The target is a DUF3828 domain-containing protein from Enterobacteriaceae. Its site combines strands and loops, and a 68-residue minibinder with three helices lies across it.

Target sequence: MSFNRHVLAVLLSFGPLFAHADLNLTVSDEQQINVLVDRWNNVLNRVQGAQPQSLYADQVDWFGKVLPAQQVIASDREFLAKNKDYRQSIVSTLNIQPTGENDDRVLVRFVKRAGVDTDNEKNYPAELQLQKKAAGWRIVSETDAITRRNQHKNDETGVAKGKFDGTHISYAWMSDANPRTGSACTPDSDCDCTLWNSDPHIKPVNISQCLAGAIETLAGLDDSGRDRAVVFPEWWTSAMRVVYVYDIQQNQWIKTLPGFSMNINLQETATAADLVKRDPQQPGHVNVTQAIYDEVKEEPATQVINQTLLTLK

Starting binder: RRLSRDDQEELENLLMELAFFLAAMRARASGSSSSSDVFRFYASLSDPEAERFLRALMRRIRRILARA

In silico complex, binder last:
Amino acid sequence: MSFNRHVLAVLLSFGPLFAHADLNLTVSDEQQINVLVDRWNNVLNRVQGAQPQSLYADQVDWFGKVLPAQQVIASDREFLAKNKDYRQSIVSTLNIQPTGENDDRVLVRFVKRAGVDTDNEKNYPAELQLQKKAAGWRIVSETDAITRRNQHKNDETGVAKGKFDGTHISYAWMSDANPRTGSACTPDSDCDCTLWNSDPHIKPVNISQCLAGAIETLAGLDDSGRDRAVVFPEWWTSAMRVVYVYDIQQNQWIKTLPGFSMNINLQETATAADLVKRDPQQPGHVNVTQAIYDEVKEEPATQVINQTLLTLK
Amino acid sequence: RRLSRDDQEELENLLMELAFFLAAMRARASGSSSSSDVFRFYASLSDPEAERFLRALMRRIRRILARA
């Protein structure tokens, strides 16, 4: 007991010596950001009188290409003219994270539901980057998760589909990190991802030590009917990935196993189904193949452990 | 004054990765070939990349301990 207090006191002494710059938005800034995002959505939904001229900064990183605002506006108008039945809606809460050294830049993540007709609407994890200018907040970047994965030559959608609550099909995805020093997470950044669900009533959860990552649906781990979302966070210089397994219980994401490690040298091609397997002898149990540190050999190894899936009562 | 279960899991994973990193750096310094496959990723890091990795890892550990 007293040993822990001395250790904490020493660590806290070193911690406070770093000026921890928490970038906090004012209530007025948060209100202005919500208004800007609503205006952006109204323009793309053909709301009469919605004007695009004050949405964008002079230069915009628009789906991975830097364009002047006027070209972005023209592209939006051309798209809407060609797709007269196009609709979009924001179906999640907005996740607003500061990204600069000052309180003048934010990354906004959400799900948009969009389609060129009502029979083909899909959920798209989307992001806007906003910057505070003299005349107010402006969009400086617009993209979505599918476009970003294609630009990184990842052919996977990055969206898992399943009955995570055991009954309703929904979509789960991870948004990339929100680096405080810019639009991309760097080796020196504190980087967290966010796990989202297409159901707006499901609160998103934070995934630590995450630049980006894969997500897979894993079915059949027990008799509950719940599919699991298995997330594989990446950290640019790590040979380890901490794997998390989630489902939805009581209308929220629940981490159903303790986080476990995967080693990219030993388990390079492992899928969720390779790492987590139903135990046929014990209902509600799984066998997990995890990476460990072998202290005798001083090197990574793998082991199989038996774990109980968490079920809330 | 105890860490939450989630914080304990995160800390254990970070400490395991620190152990892998330190073992890889020792293996690189000694030229051991028997360990190269299990440390392939860390063995490929430049010194600046390794320093940045260690700095980021220690920062994360300190942040968790500050929540205790």

Binder helix 1 runs from target K255 past M240 to Y293, helix 2 meets A239 and P300, and helix 3 faces the acidic loop around D190. Throughout, swaps are in the binder, and residues numbered above 68 belong to the target. Every structure and binding outcome here comes from prediction rather than measurement.

## Trial 1: Positions 20 and 41

Q: Binder F20 rests against target Y293 and P300, while F41 lies along T237 to A239 and I264. What does F20->D + F41->Y do?

A: Predicted binding is weaker, so the start remains the working design. The variant cannot be placed reliably, leaving its contacts unknown. Burying a charged aspartate against nonpolar rings is a plausible cost.

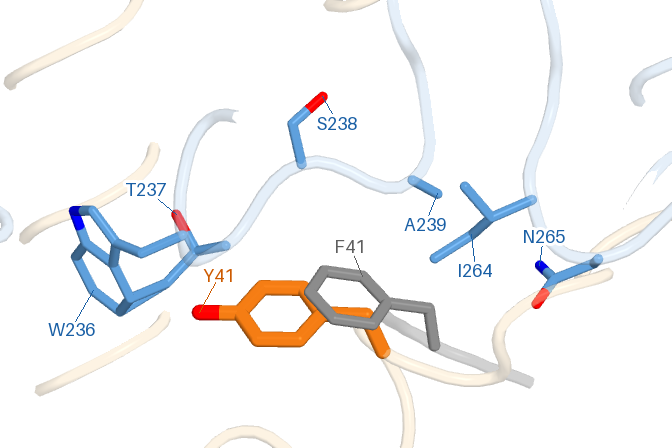
F41->Y overlaid on the earlier pose near target T237 to A239, with the old side chain gray, the new one orange and target residues blue. In every panel, a dashed line is a polar contact in that particular model; only those that persist from model to model count as bonds in the text.

## Trial 2: Positions 6 and 9

Q: D6 and E9 both form salt bridges with target K255. How does D6->E + E9->H fare?

A: It ranks lower and is dropped. No trustworthy pose emerges, but histidine lacks the negative charge that probably suits K255, and the longer acid at position 6 may also fit less well.

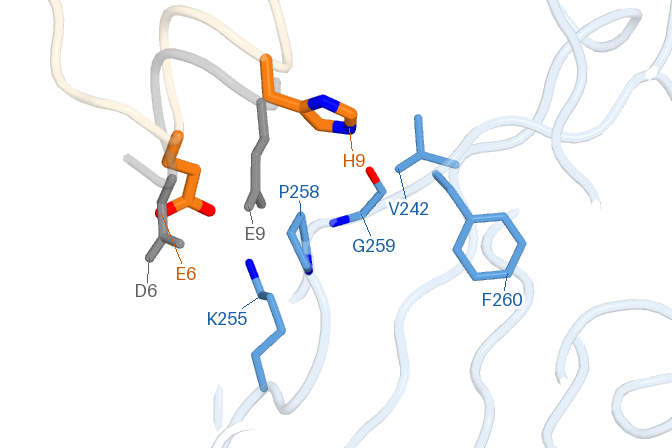
D6->E + E9->H beside target K255, P258 and G259.

## Trial 3: Positions 20 and 41 again

Q: F20 still meets target Y293 and P300, and F41 the T237 loop. What about F20->I + F41->Y?

A: Computed binding goes up sharply, and this becomes the working design. In a shifted pose, I20 keeps the old partners and adds M240, while Y41 hydrogen-bonds to the S238 backbone. Trial 1 also carries Y41, so isoleucine clearly outranks aspartate, probably because this patch is hydrophobic. Which swap drives the gain over the start is unresolved.

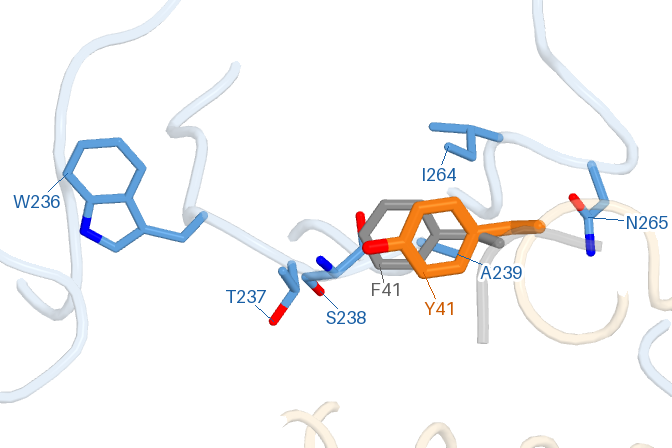
F41->Y among target T237, S238, A239 and N265.

## Trial 4: Positions 13, 36 and 64

Q: N13 touches target V242 and hydrogen-bonds to S261, loop residue S36 has no lasting partner, and I64 grazes Q209. What follows from N13->H + S36->D + I64->V?

A: Predicted binding is stronger, and all three swaps are kept. The pose moves, with H13 retaining the S261 bond and also reaching M240 and R241. D36 hydrogen-bonds to N265 and meets P300, while V64 stays peripheral. The added contacts at 13 and 36 may share the credit.

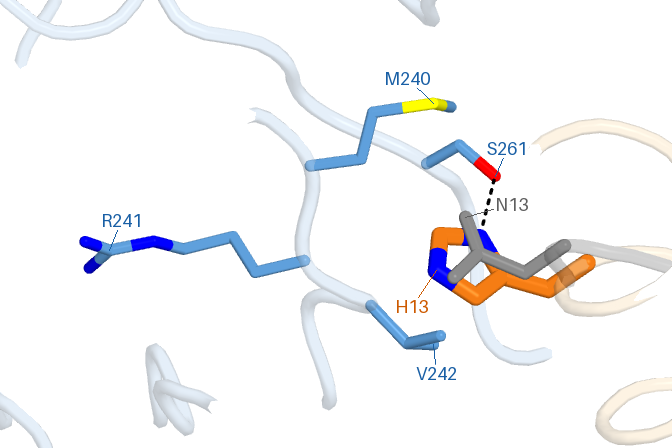
N13->H against target M240, R241, V242 and S261.

## Trial 5: Positions 17 and 60

Q: E17 hydrogen-bonds to target S238 and touches M240, while R60 bonds to Q209 and leans on W235. Where does E17->Q + R60->F rank?

A: It ranks lower, so neither swap stays. Q17 turns to Q209, and F60 lies against Q209 and W235 without hydrogen bonds. Losing the original polar links likely outweighs what the ring offers.

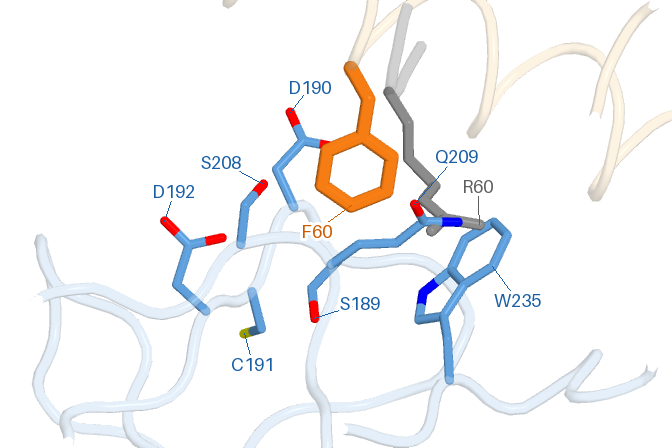
R60->F near target Q209, W235 and D192.

## Trial 6: Positions 13 and 63

Q: H13 covers target M240 to V242 and bonds to S261, while R63 touches D190 and pairs with D192. What happens with H13->S + R63->L?

A: Computed binding goes down steeply, and the working design stands. S13 only brushes V242 and S261, and L63 hardly reaches D190. Lost packing on the strands and a lost salt bridge could both contribute.

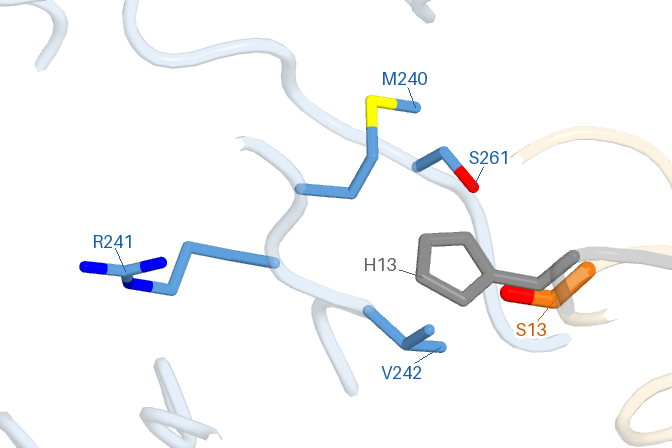
H13->S facing target M240 to V242 and S261.

## Trial 7: Positions 36 and 38

Q: D36 hydrogen-bonds to target N265, and V38 sits against N263 and P300. What does D36->S + V38->A change?

A: The pair is expected to reduce affinity and is set aside. S36 merely skims E299, while A38 touches L266 and P300 and bonds to N265 through its backbone. That apparently fails to replace the aspartate's bond and the valine's bulk.

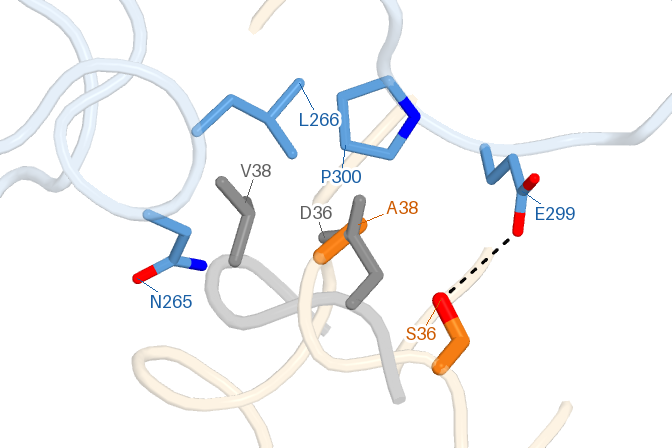
D36->S + V38->A near target N265 and P300, with the old binder overlaid on the new pose.

## Trial 8: Positions 53 and 56

Q: On helix 3, F53 contacts target T237 and S238, and A56 touches P187. How does F53->H + A56->N compare?

A: It is a better predicted binder and becomes the working design. H53 hydrogen-bonds to T237, and N56 to W235 and the P187 backbone. These loops seem to reward side chains that satisfy their polar groups, though neither swap is tried alone.

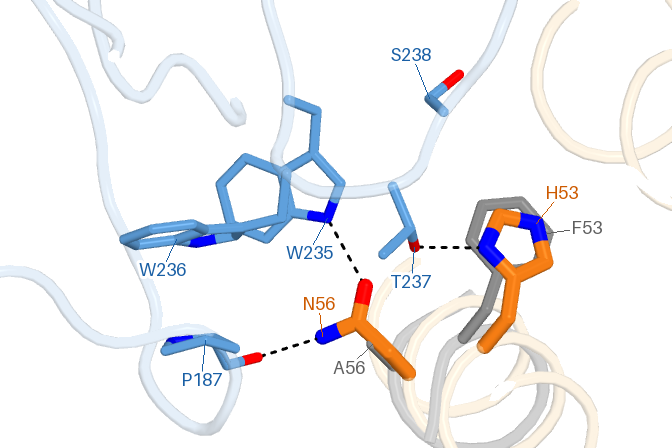
F53->H + A56->N beside target P187, W235 and T237.

## Trial 9: Positions 42 and 60

Q: Y42 hydrogen-bonds to the backbone of target A239, and R60 to Q209. What comes of Y42->M + R60->I?

A: Predicted binding is much weaker, and both are discarded. With no dependable pose, contacts cannot explain the drop. One possibility is that these nonpolar replacements cannot supply the side-chain hydrogen bonds that help position helices 2 and 3.

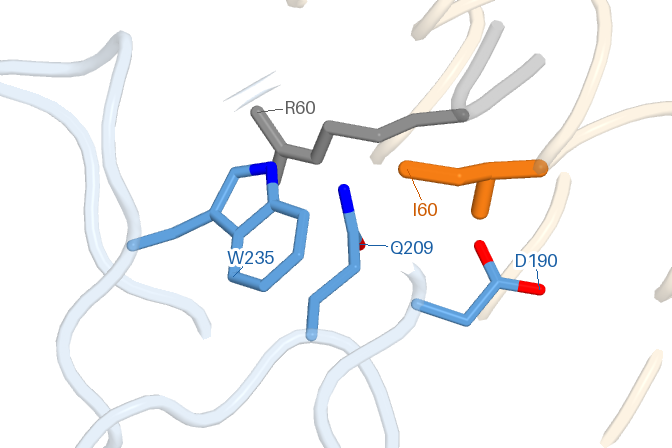
R60->I with target D190, Q209 and W235.

## Trial 10: Positions 39 and 63

Q: F39 lies on target E299 and P300, and R63 forms salt bridges with D190 and D192. What is the effect of F39->S + R63->K?

A: The variant ranks far lower and is not kept. S39 scarcely meets P300, and K63 pairs with D190 but not D192. Arginine's broad charged tip may span these acids better than lysine, but losing the aromatic ring could matter as much.

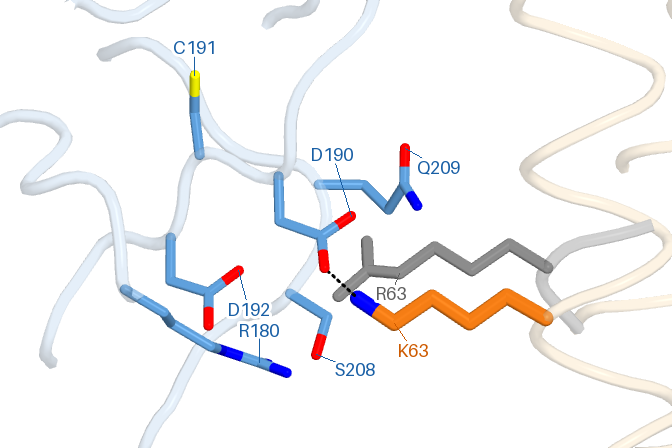
R63->K opposite target D190 and D192.

## Trial 11: Positions 16, 20 and 41

Q: M16 contacts target I292 and Y293, I20 sits among M240, Y293 and P300, and Y41 now bonds to the T237 backbone. How does M16->R + I20->L + Y41->S do?

A: Computed binding goes down, leaving the working design in place. R16 hydrogen-bonds to Q290, but neither it nor L20 touches Y293. S41 bonds to N265 and gives up the T237 loop. Reduced packing probably costs more than the new bonds return.

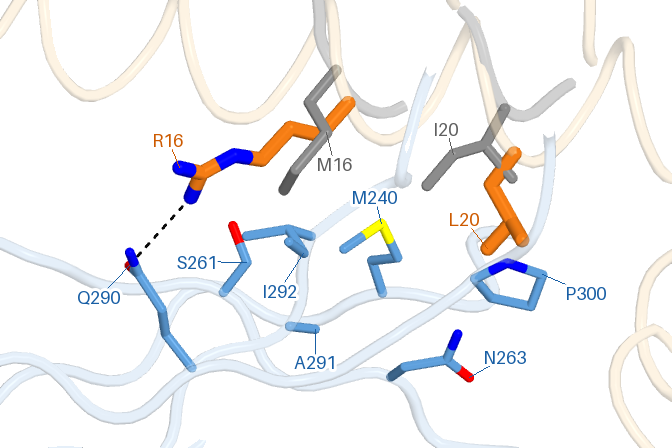
M16->R + I20->L near target M240, Q290, I292 and P300.

## Trial 12: Positions 9, 10 and 13

Q: E9 pairs with target K255, E10 hydrogen-bonds to S208 and Q209, and H13 to G259 and S261. What does E9->T + E10->Q + H13->M bring?

A: The result is a much poorer predicted binder and is dropped. T9 holds the G259 backbone without the salt bridge, Q10 bonds only to S208, and M13 covers M240 to V242 without hydrogen bonding. This suggests that packing alone is insufficient here.

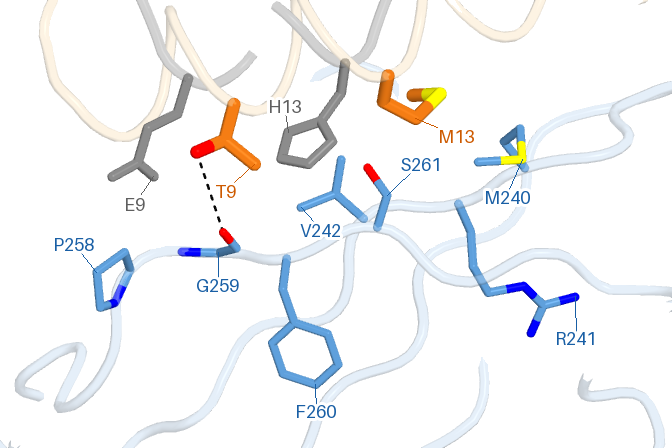
E9->T + H13->M along target V242, G259 and S261.

## Trial 13: Positions 6 and 42

Q: D6 pairs with target K255, and Y42 bonds to the A239 backbone. Where does D6->Q + Y42->F land?

A: It ranks below the working design, which stays. Q6 trades the salt bridge for hydrogen bonds to Y244 and K255, and F42 touches A239 without bonding. The missing charge, the missing hydroxyl or both may be responsible.

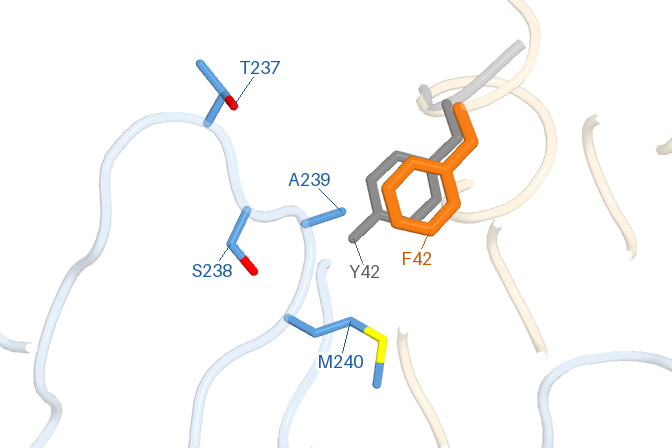
Y42->F next to target S238, A239 and M240.

## Trial 14: Positions 19 and 38

Q: A19 touches target Y293, and V38 meets N263 and P300. What happens with A19->T + V38->T?

A: Predicted binding is about the same, and the swaps are not adopted. T19 still meets Y293, and T38 keeps P300 but loses N263. Threonine resembles valine in shape and is fairly small, which may explain the tolerance.

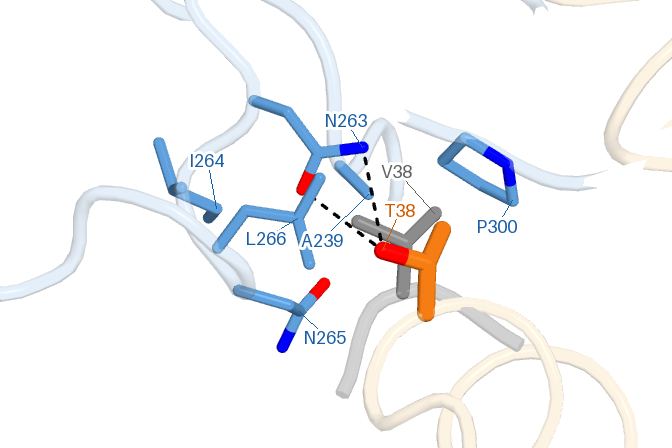
V38->T near target N263, N265 and P300.

## Trial 15: Positions 9 and 17

Q: E9 forms a salt bridge with target K255, and E17 hydrogen-bonds to S238. How does E9->W + E17->F fare?

A: It is expected to reduce affinity greatly and is rejected. W9 lies on P258 and G259, and F17 on M240, V242 and S261. The S238 bond disappears, and K255 loses its pairing with binder D6 as well as position 9. Aromatic bulk seems a poor substitute for those polar links.

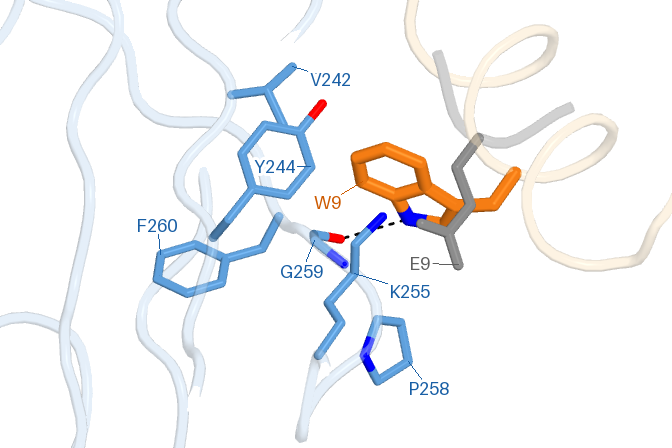
E9->W beside target K255, P258 and G259.

## The resulting design

The best design comes from trial 8 and ranks far above the start, with a confidently predicted interface. It carries N13->H + F20->I + S36->D + F41->Y + F53->H + A56->N + I64->V.

Final binder: RRLSRDDQEELEHLLMELAIFLAAMRARASGSSSSDDVFRYYASLSDPEAERHLRNLMRRIRRVLARA

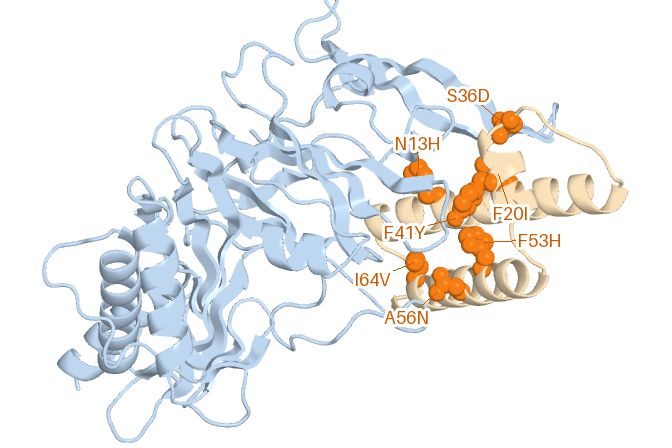
The whole final complex, with the target pale blue, the binder pale orange and side chains that differ from the start as orange spheres.

## What this target wants

The predictions favor a hydrophobic patch flanked by matched polar contacts, although grouped swaps make each position's role an inference. Binder M16, I20 and F39 supply nonpolar packing around target M240, I292, Y293 and P300. Tyrosines at 41 and 42 combine packing with hydrogen bonds to the backbone of the T237 to A239 loop.

Around these, the favored side chains are hydrogen bonders: binder H13 for target S261, E17 for S238, D36 for N265, H53 for T237, N56 for P187 and W235, and E10 and R60 for Q209. At the edges, acids at 6 and 9 complement target K255, while arginines at 52, 59 and 63 face D188, D190 and D192.

Threonines at 19 and 38 appear tolerated. The predictions argue against aspartate at 20, shrinking 13, 39 or 41 to serine, neutralizing the acids facing K255, and trading salt bridges or hydrogen bonds for hydrophobic bulk.